A lysine stands out from the helical surface of the target, a CHASE3 domain-containing protein from Cytobacillus praedii, and loops from both chains of the starting antibody Fv converged on it. The structures and outcomes described here all come from a computed model and remain unverified by experiment.

Target sequence: MTGTPVCWTKMFKSFLSFKDFKEDLMIESDGIRGYLLSGDSIYLTDYDMARKRLHQRIEELMKTTVDNDAKQIVTELRNLHTNFEDISDSAIKFKITNNEAS

Starting Fv: VH: EVQLLESGGGLVQPGGSLRLSCAASGFTISPFGMSWVRQAPGKGLELVSDIKSKNMGYATYYSDSVKDRFTISRDDSKNTLYLQMNSLRAEDTAVYYCTVAYSGYFAYWGQGTLVTVSS VL: DIQLTQSPSSLSASVGDRVTITCRASQSVSVSSVHFLHWYQQKPGKAPKLLIYRASSLQSGVPSRFSGSGSGTDFTLTISSLQPEDFATYYCQHDLSYPYTFGGGTKVEIK

This is the structural model for those sequences.
Amino acid sequence: MTGTPVCWTKMFKSFLSFKDFKEDLMIESDGIRGYLLSGDSIYLTDYDMARKRLHQRIEELMKTTVDNDAKQIVTELRNLHTNFEDISDSAIKFKITNNEAS
Amino acid sequence: EVQLLESGGGLVQPGGSLRLSCAASGFTISPFGMSWVRQAPGKGLELVSDIKSKNMGYATYYSDSVKDRFTISRDDSKNTLYLQMNSLRAEDTAVYYCTVAYSGYFAYWGQGTLVTVSS
Amino acid sequence: DIQLTQSPSSLSASVGDRVTITCRASQSVSVSSVHFLHWYQQKPGKAPKLLIYRASSLQSGVPSRFSGSGSGTDFTLTISSLQPEDFATYYCQHDLSYPYTFGGGTKVEIK
């Protein structure tokens, strides 16, 4: 994007929102992985806190994003995160079930 | 706006069959789990069946009360969820709700369709 | 199977009252800080509506007067200032393991 300061500012805001989203996804992923590997409950706390922040970010982006192409990208990110949460919840439930059986 | 519209309910004799449909609009169902939850008249809620997304292998669950008689399916290209109900019994009489499942909880619900099984 | 017992089964309250509903699970539905316990509102003749997920997270579009708390086997739904539109039956539900079950419901009537 070349040209105006307003266009640059909007592009930087979108980039920073995506970077923050990516960072929270990494914290969430590291949290679930750490819990599954170690059983240490601090990792589930990190997982759940990051998950809640991501839901909040998605809601804010859907409300404030007016461009249709950008809104489609936000919708795709929401869908990917929902799939990740479904897999993560299943893994937590599976770990608890296997631990009880052991 | 998310909307789920169930259809195919009605009056049927014991041992009969019905096929419920749930048309989704305002969103694409493909990334989500989908469920059927029922409520007998004046009673509480019961999970009947669910089906996971493609990414979760379309894995299915059936409650013991309907296992081997009901079949859940989805057609993501038509944005539609189905419930084939065979060998219906009086205790299957209920309002059947289509839901979008986030993991194992039900984020969005349709209006429901009434299935009445009586002789 | 995990049973969820709600109390009270019904209550009457005035507009503006603080209302608390409890849900007790027959075994823990928590894994550390992750609580597999959810709350729904159902108005007469209507479908249920998700209010609270994972014990304390407010679903989008739900008024802030609704809140949830608890862990393990004991959970509560609170309506901080009851409104006329809150006349409904409230259900808890768990999804820790199949079968995912619902509580028996708590009917809230407005005086």

Numbering is sequential along each chain. Residues marked VH or VL belong to the binder, and all others to the target.

That lysine, Lys93, formed a salt bridge with VL Asp95 and hydrogen bonds with VH Ser103 and VL Tyr100. CDR-L1 laid hydrophobic side chains against Leu44, Tyr47, Ile92 and Ile96, while VL Arg54 paired with Asp48 and Asp89. The heavy chain also reached Thr82, Asp86 and Ile87. This design was the first lead, and each mutant was built on the current lead and compared with it.

## Mutant 1: VL 56 and VL 95

With VL p.Ser56Asp + VL p.Asp95Ser installed, the Fv was predicted to be an inferior binder. VL Asp56 turned a glancing contact with Lys52 into a salt bridge. In CDR-L3, VL Ser95 kept the backbone hydrogen bond to Lys93 but had no charge to pair with it, and VL Arg54 exchanged Asp48 for Glu85. The lost Lys93 bridge may have been worth more than the new one, although neither mutation was tested alone.

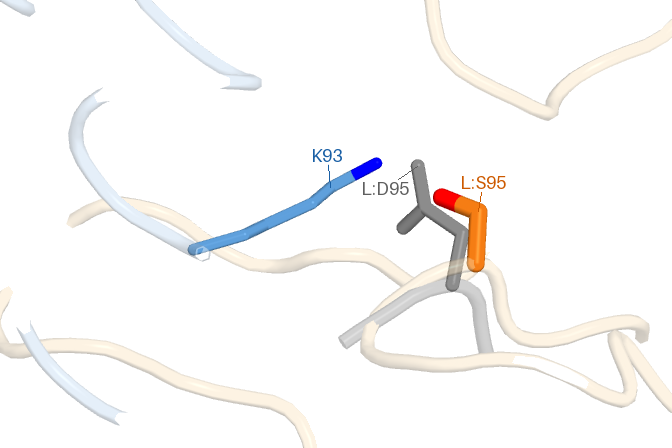
VL p.Asp95Ser beside Lys93, with the old side chain in gray, the new one in orange and the target in blue. Throughout, dashed lines are the polar contacts of just the one model drawn; the discussion ignores those that don't recur across predictions.

## Mutant 2: VH 103

With VH p.Ser103Arg introduced, predicted affinity fell sharply. The serine, in CDR-H3, had rested against Asp89 and hydrogen-bonded to both it and Lys93. The arginine mutant could not be placed reliably, so its contacts are unknown. A long cation may simply have been too much for a small space next to a lysine.

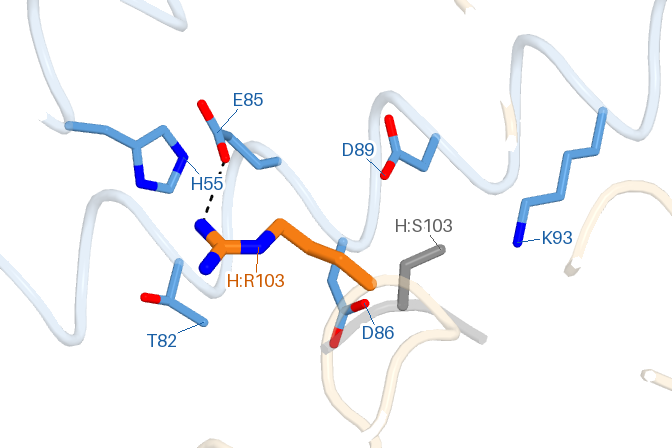
VH p.Ser103Arg among target residues including Asp86, Asp89 and Lys93.

## Mutant 3: VH 32

With VH p.Phe32Tyr, modelled binding held steady. The CDR-H1 ring still lay against Thr82, and its new hydroxyl reached Asn79. Such a bond may do little more than replace one to water, and the mutation was not kept.

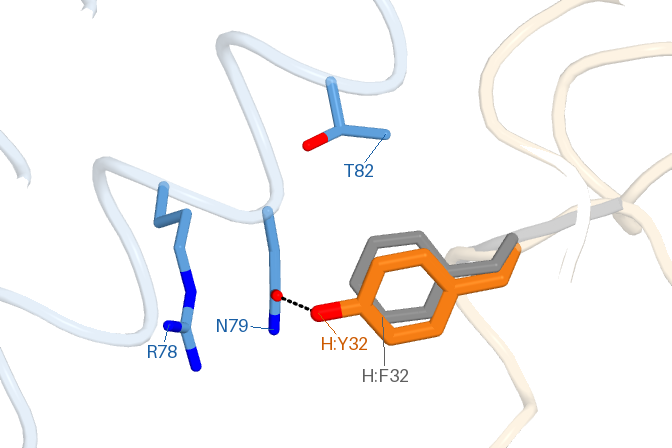
VH p.Phe32Tyr with Arg78, Asn79 and Thr82.

## Mutant 4: VH 55 and VL 100

Carrying VH p.Asn55Arg + VL p.Tyr100Lys, the Fv was expected to be a far poorer binder. VH Asn55 had only grazed Asn83, whereas the arginine leaned on Ile87. VL Lys100 made no lasting contact in place of the tyrosine's hydrogen bond to Lys93, and VH Ser103 lost its bond to that residue too. I suspect the disruption around Lys93, but the two mutations cannot be separated.

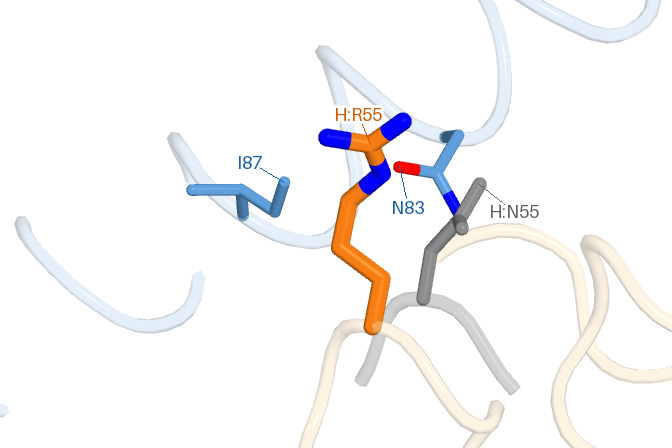
VH p.Asn55Arg with Asn83 and Ile87.

## Mutant 5: VH 104

After VH p.Gly104Leu, computed affinity fell. The glycine had only skirted Lys93, and the leucine did little more, brushing it and Asp86. Meanwhile VH Ser103 lost its hydrogen bond to Lys93 and VL Arg54 its bridge to Asp48. The added bulk probably disturbed CDR-H3 without finding a surface to bury.

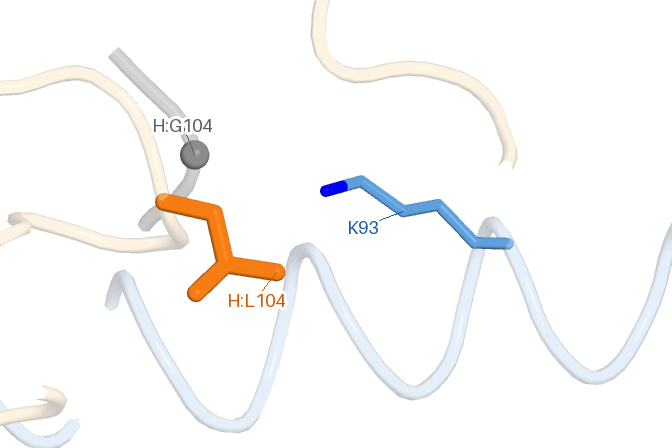
VH p.Gly104Leu near Lys93.

## Mutant 6: VL 34

With VL p.Val34Lys, predicted binding weakened greatly. The CDR-L1 valine had sat against Leu44 and Tyr47. The lysine stayed on Tyr47, hydrogen-bonded to it and bridged to Asp89, but it left Leu44 and brought its charge close to Arg51. VL Arg54 also let go of Asp48. The new polar contacts seem to have been poor compensation for putting a cation in a hydrophobic spot already flanked by arginines.

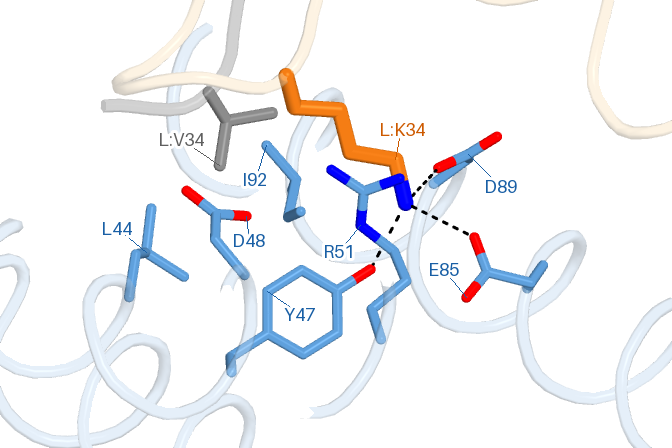
VL p.Val34Lys with target residues including Leu44, Tyr47, Arg51 and Asp89.

## Mutant 7: VL 60

With VL p.Ser60Tyr in place, the model predicted a superior binder. The serine, at the end of CDR-L2, had offered just a hydrogen bond to Glu59. The tyrosine spread across His55, Ile58, Glu59, Met62 and Arg78 and hydrogen-bonded to His55. Its ring presumably suited this mixture of nonpolar groups and long charged side chains.

Elsewhere, VL Tyr53 in the framework engaged Glu85 and VL Val34 reached Ile92, while VH Phe32 and VH Met56 came away from Thr82 and Ile87. This mutant became the current lead.

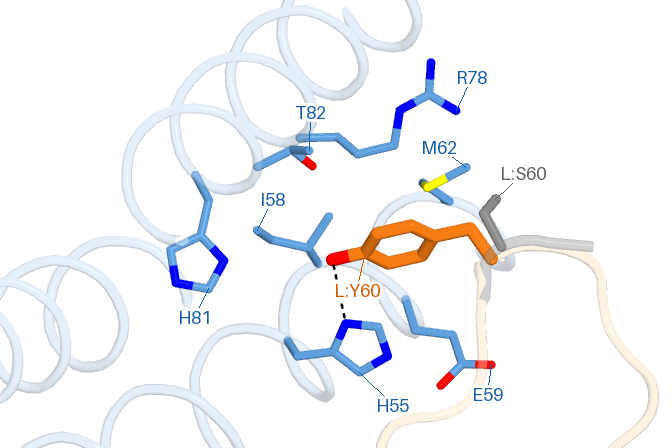
VL p.Ser60Tyr with target residues including His55, Ile58, Glu59, Met62 and Arg78, the old binder laid onto the new pose.

## Mutant 8: VL 57

On introducing VL p.Ser57Tyr, predicted affinity dropped. The serine's hydrogen bond to Arg51 gave way to one with Asp48, and the ring settled against Asp48 and Lys52. The whole Fv shifted, restoring the VH Phe32 and VH Met56 contacts but pulling VL Val34 off Tyr47 and Ile92 and breaking the bond from VL Tyr53 to Glu85. The ring apparently fitted only at its neighbours' expense.

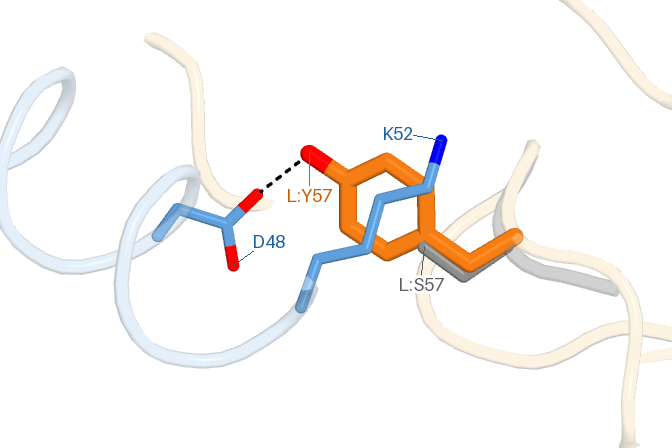
VL p.Ser57Tyr with Asp48 and Lys52, the old binder laid onto the new pose.

## Mutant 9: VL 33

With VL p.Ser33Val, modelled binding improved. The serine had hovered at the edge of Leu44, Thr45 and Asp48, whereas the valine made firm contact with Asp48. VL Val34 gave up its own contact there, and VL Tyr60 its hydrogen bond to His55, so the contacts alone hardly explain the gain. A branched side chain may have filled the space better or steadied CDR-L1. The mutation joined VL Tyr60 in the current lead.

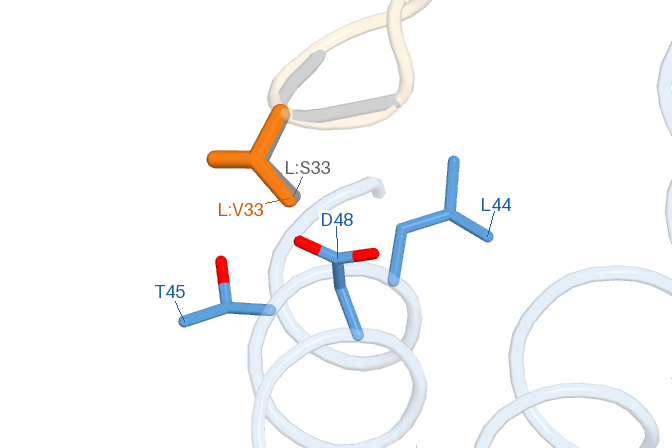
VL p.Ser33Val with Leu44, Thr45 and Asp48.

## Mutant 10: VH 105 and VL 95

With VH p.Tyr105Phe + VL p.Asp95Glu installed, the Fv was predicted to be a much weaker binder. VH Phe105 lost the tyrosine's faint contact with Asp89. VL Glu95 preserved both the salt bridge and the backbone bond to Lys93, but its longer side chain put negative charge near Asp89. VH Ser103 gained contact with Asp86 and lost its bond to Lys93, while CDR-L1 loosened from Leu44 and Ile92. Repulsion is a plausible cause, though the missing hydroxyl may share the blame.

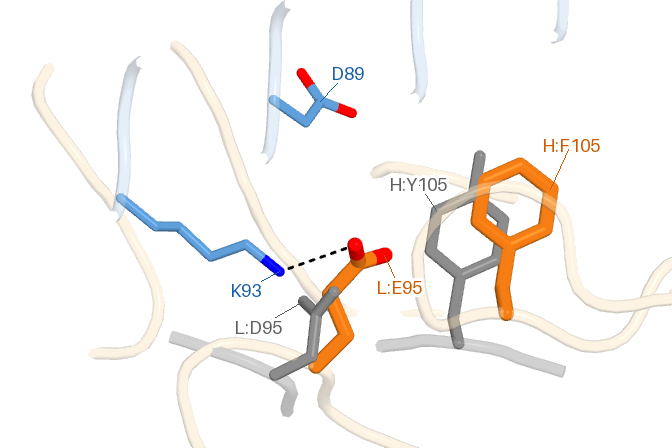
VL p.Asp95Glu + VH p.Tyr105Phe with Asp89 and Lys93.

## Mutant 11: VH 32

When VH p.Phe32Tyr was introduced into the current lead, computed affinity was essentially unchanged. By now the phenylalanine had no consistent contact with the target, and the tyrosine merely brushed Asn79. The position appeared peripheral, and phenylalanine stayed.

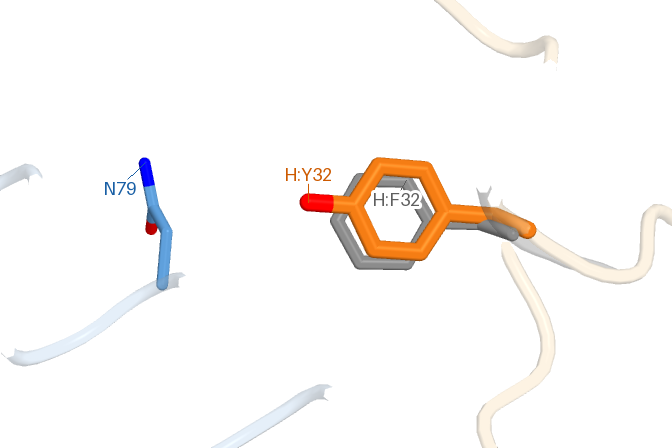
VH p.Phe32Tyr near Asn79.

## Mutant 12: VH 102 and VL 57

With VH p.Tyr102Leu + VL p.Ser57Thr, predicted binding strengthened. VH Leu102 kept the tyrosine's contact with Thr82 and added Asp86. VL Thr57 retained the hydrogen bond to Arg51 and also rested against His55, as might be expected from adding a methyl while keeping the hydroxyl. Either mutation or both could have been responsible, and both entered the current lead.

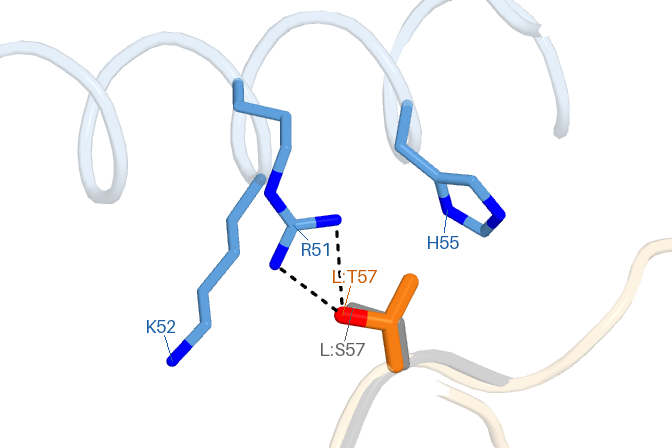
VL p.Ser57Thr with Arg51, Lys52 and His55.

## Mutant 13: VL 96

Bearing VL p.Leu96Met, the Fv was expected to be an equivalent binder. The CDR-L3 leucine had lain against Ile96, whereas the methionine only grazed Lys93, and VL Ser32 slipped off Leu44. These contacts perhaps contributed little. Leucine was retained.

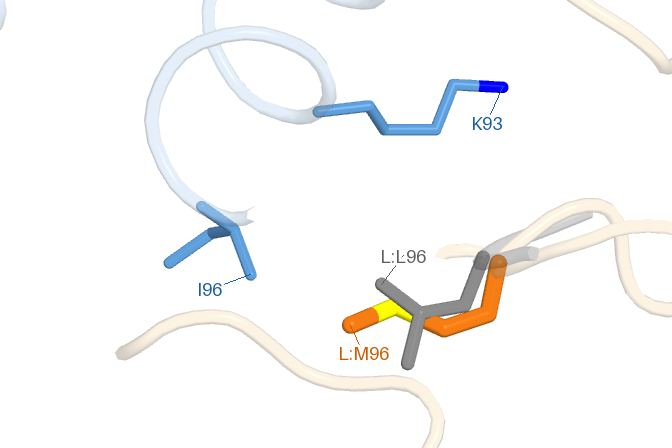
VL p.Leu96Met with Lys93 and Ile96.

## Mutant 14: VH 103 and VL 60

With VH p.Ser103Phe + VL p.Ser60's successor changed as p.Tyr60Arg, predicted affinity fell steeply. VH Phe103 kept a backbone bond to Asp86 and lay against Ser90 and Lys93 instead of Asp89, with a backbone bond to Lys93 replacing the serine's. Of the broad patch that the tyrosine had covered, VL Arg60 touched only Arg78, a residue of the same charge. Both changes looked costly, and their shares are unknown.

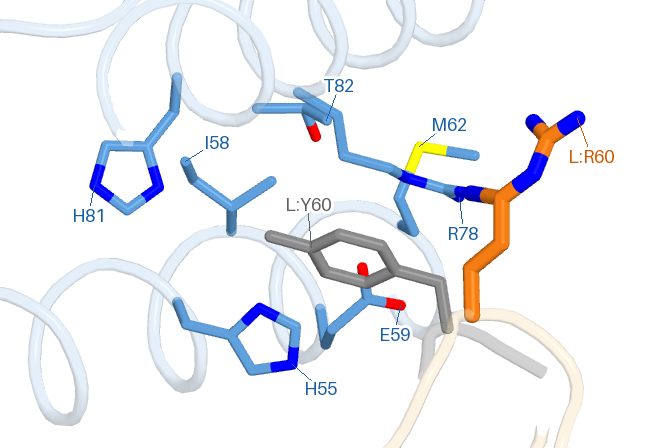
VL p.Tyr60Arg with target residues including His55, Ile58, Glu59, Met62 and Arg78.

## Mutant 15: VH 108

With VH p.Tyr108Trp, modelled binding stayed about level. Either ring, at the end of CDR-H3, made only marginal contact with Arg78. The larger one evidently found nothing more to cover, and it was not adopted.

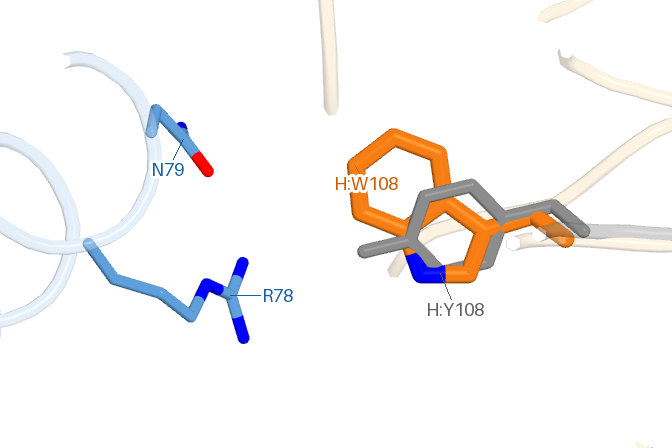
VH p.Tyr108Trp with Arg78 and Asn79.

## Mutant 16: VH 104 and VL 60

Once VH p.Gly104Arg + VL p.Tyr60Glu were installed, the model predicted a far inferior binder. VH Arg104 placed positive charge beside Lys93, and VH Ser103 lost its bond to that lysine while gaining one to the Asp86 backbone. VL Glu60 bridged to Arg78, but it sat near Glu59 and gave up the tyrosine's packing. VL Arg54 lost its bond to the Glu85 backbone, and VL Leu96 left Ile96.

Neither mutation was isolated, but with Glu59 and Arg78 both bordering VL position 60, a charge of either sign there was liable to meet its like.

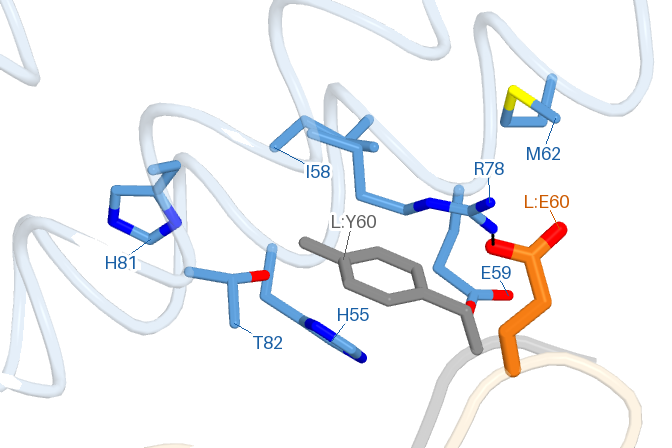
VL p.Tyr60Glu with target residues including His55, Ile58, Glu59, Met62 and Arg78.

## Mutant 17: VL 54

With VL p.Arg54Tyr introduced, computed affinity declined sharply. Despite lying close to Arg51, the arginine had bridged to Asp89 and hydrogen-bonded to Tyr47 and the Glu85 backbone. The tyrosine lay against Arg51 and Asp89 and hydrogen-bonded to the latter, but the rest of that network was gone. CDR-L1 also lost contacts with Leu44, Tyr47 and Ile92, while VH Phe32 met Asn79. The guanidinium's bonds were apparently worth far more than relief from the neighbouring charge.

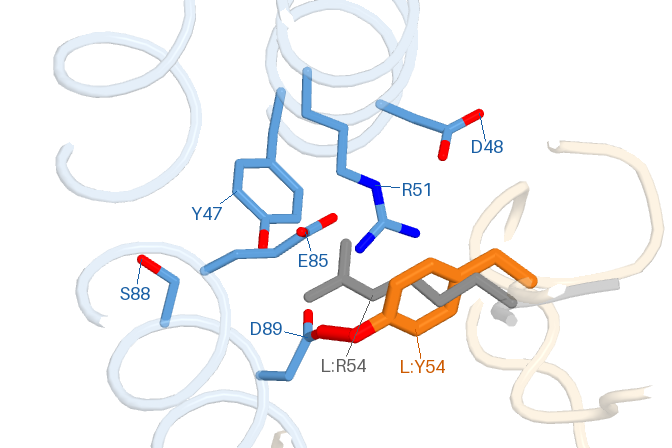
VL p.Arg54Tyr with target residues including Tyr47, Arg51, Glu85 and Asp89.

## Mutant 18: VL 56

With VL p.Ser56Thr, predicted binding was much the same. Both hydroxyls hydrogen-bonded to Lys52, and the extra methyl added no contact. Serine remained.

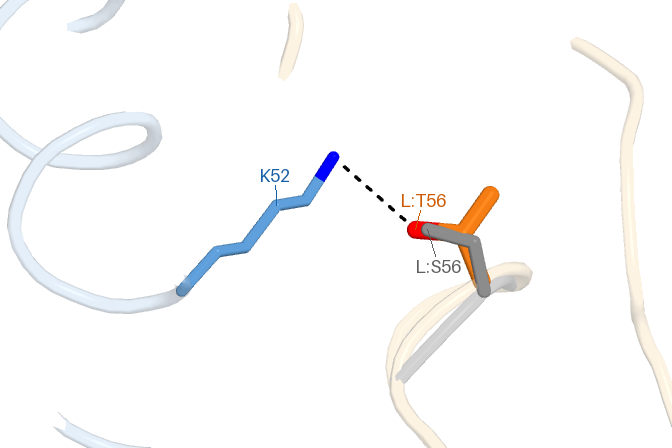
VL p.Ser56Thr with Lys52.

## The final design and the target's preferences

The best design was mutant 12, which combined VH p.Tyr102Leu + VL p.Ser33Val + VL p.Ser57Thr + VL p.Ser60Tyr. It was predicted to bind far better than the starting Fv, with a confidently modelled interface.

Final Fv: VH: EVQLLESGGGLVQPGGSLRLSCAASGFTISPFGMSWVRQAPGKGLELVSDIKSKNMGYATYYSDSVKDRFTISRDDSKNTLYLQMNSLRAEDTAVYYCTVALSGYFAYWGQGTLVTVSS VL: DIQLTQSPSSLSASVGDRVTITCRASQSVSVSVVHFLHWYQQKPGKAPKLLIYRASTLQYGVPSRFSGSGSGTDFTLTISSLQPEDFATYYCQHDLSYPYTFGGGTKVEIK

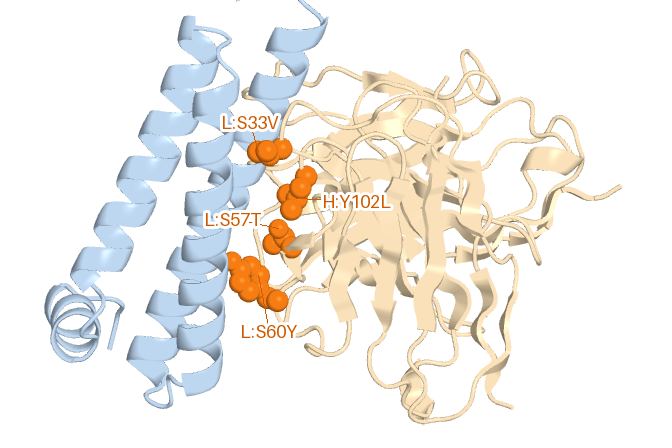
The final complex, with the target in pale blue, the binder in pale orange and the side chains that differ from the start as orange spheres.

The predictions favored an interface carried mainly by the light chain, with help from CDR-H3. Around Lys93 and Asp89, they favored the short acid of VL Asp95, a small hydroxyl at VH Ser103, glycine at VH 104 and the bonding network of VL Arg54. The patch of Leu44, Tyr47 and Ile92 suited a compact hydrophobe at VL 34, with another valine at VL 33 against Asp48. The surface from His55 to Met62, together with Arg78, suited a neutral aromatic at VL 60. Small hydroxyl side chains at VL 56 and VL 57 served Lys52 and Arg51, and leucine at VH 102 fitted Thr82 and Asp86, although it was tested only alongside VL Thr57.

The substitutions tried at VH 32, VH 108 and VL 96 made little predicted difference. The model disfavored bulk at VH 103, VH 104 and VL 57, and mutants with new charges at VL 34, at VL 60 or beside Lys93. On a surface where acids and bases sit so close together, it favored close, uncharged packing that left the existing polar network intact.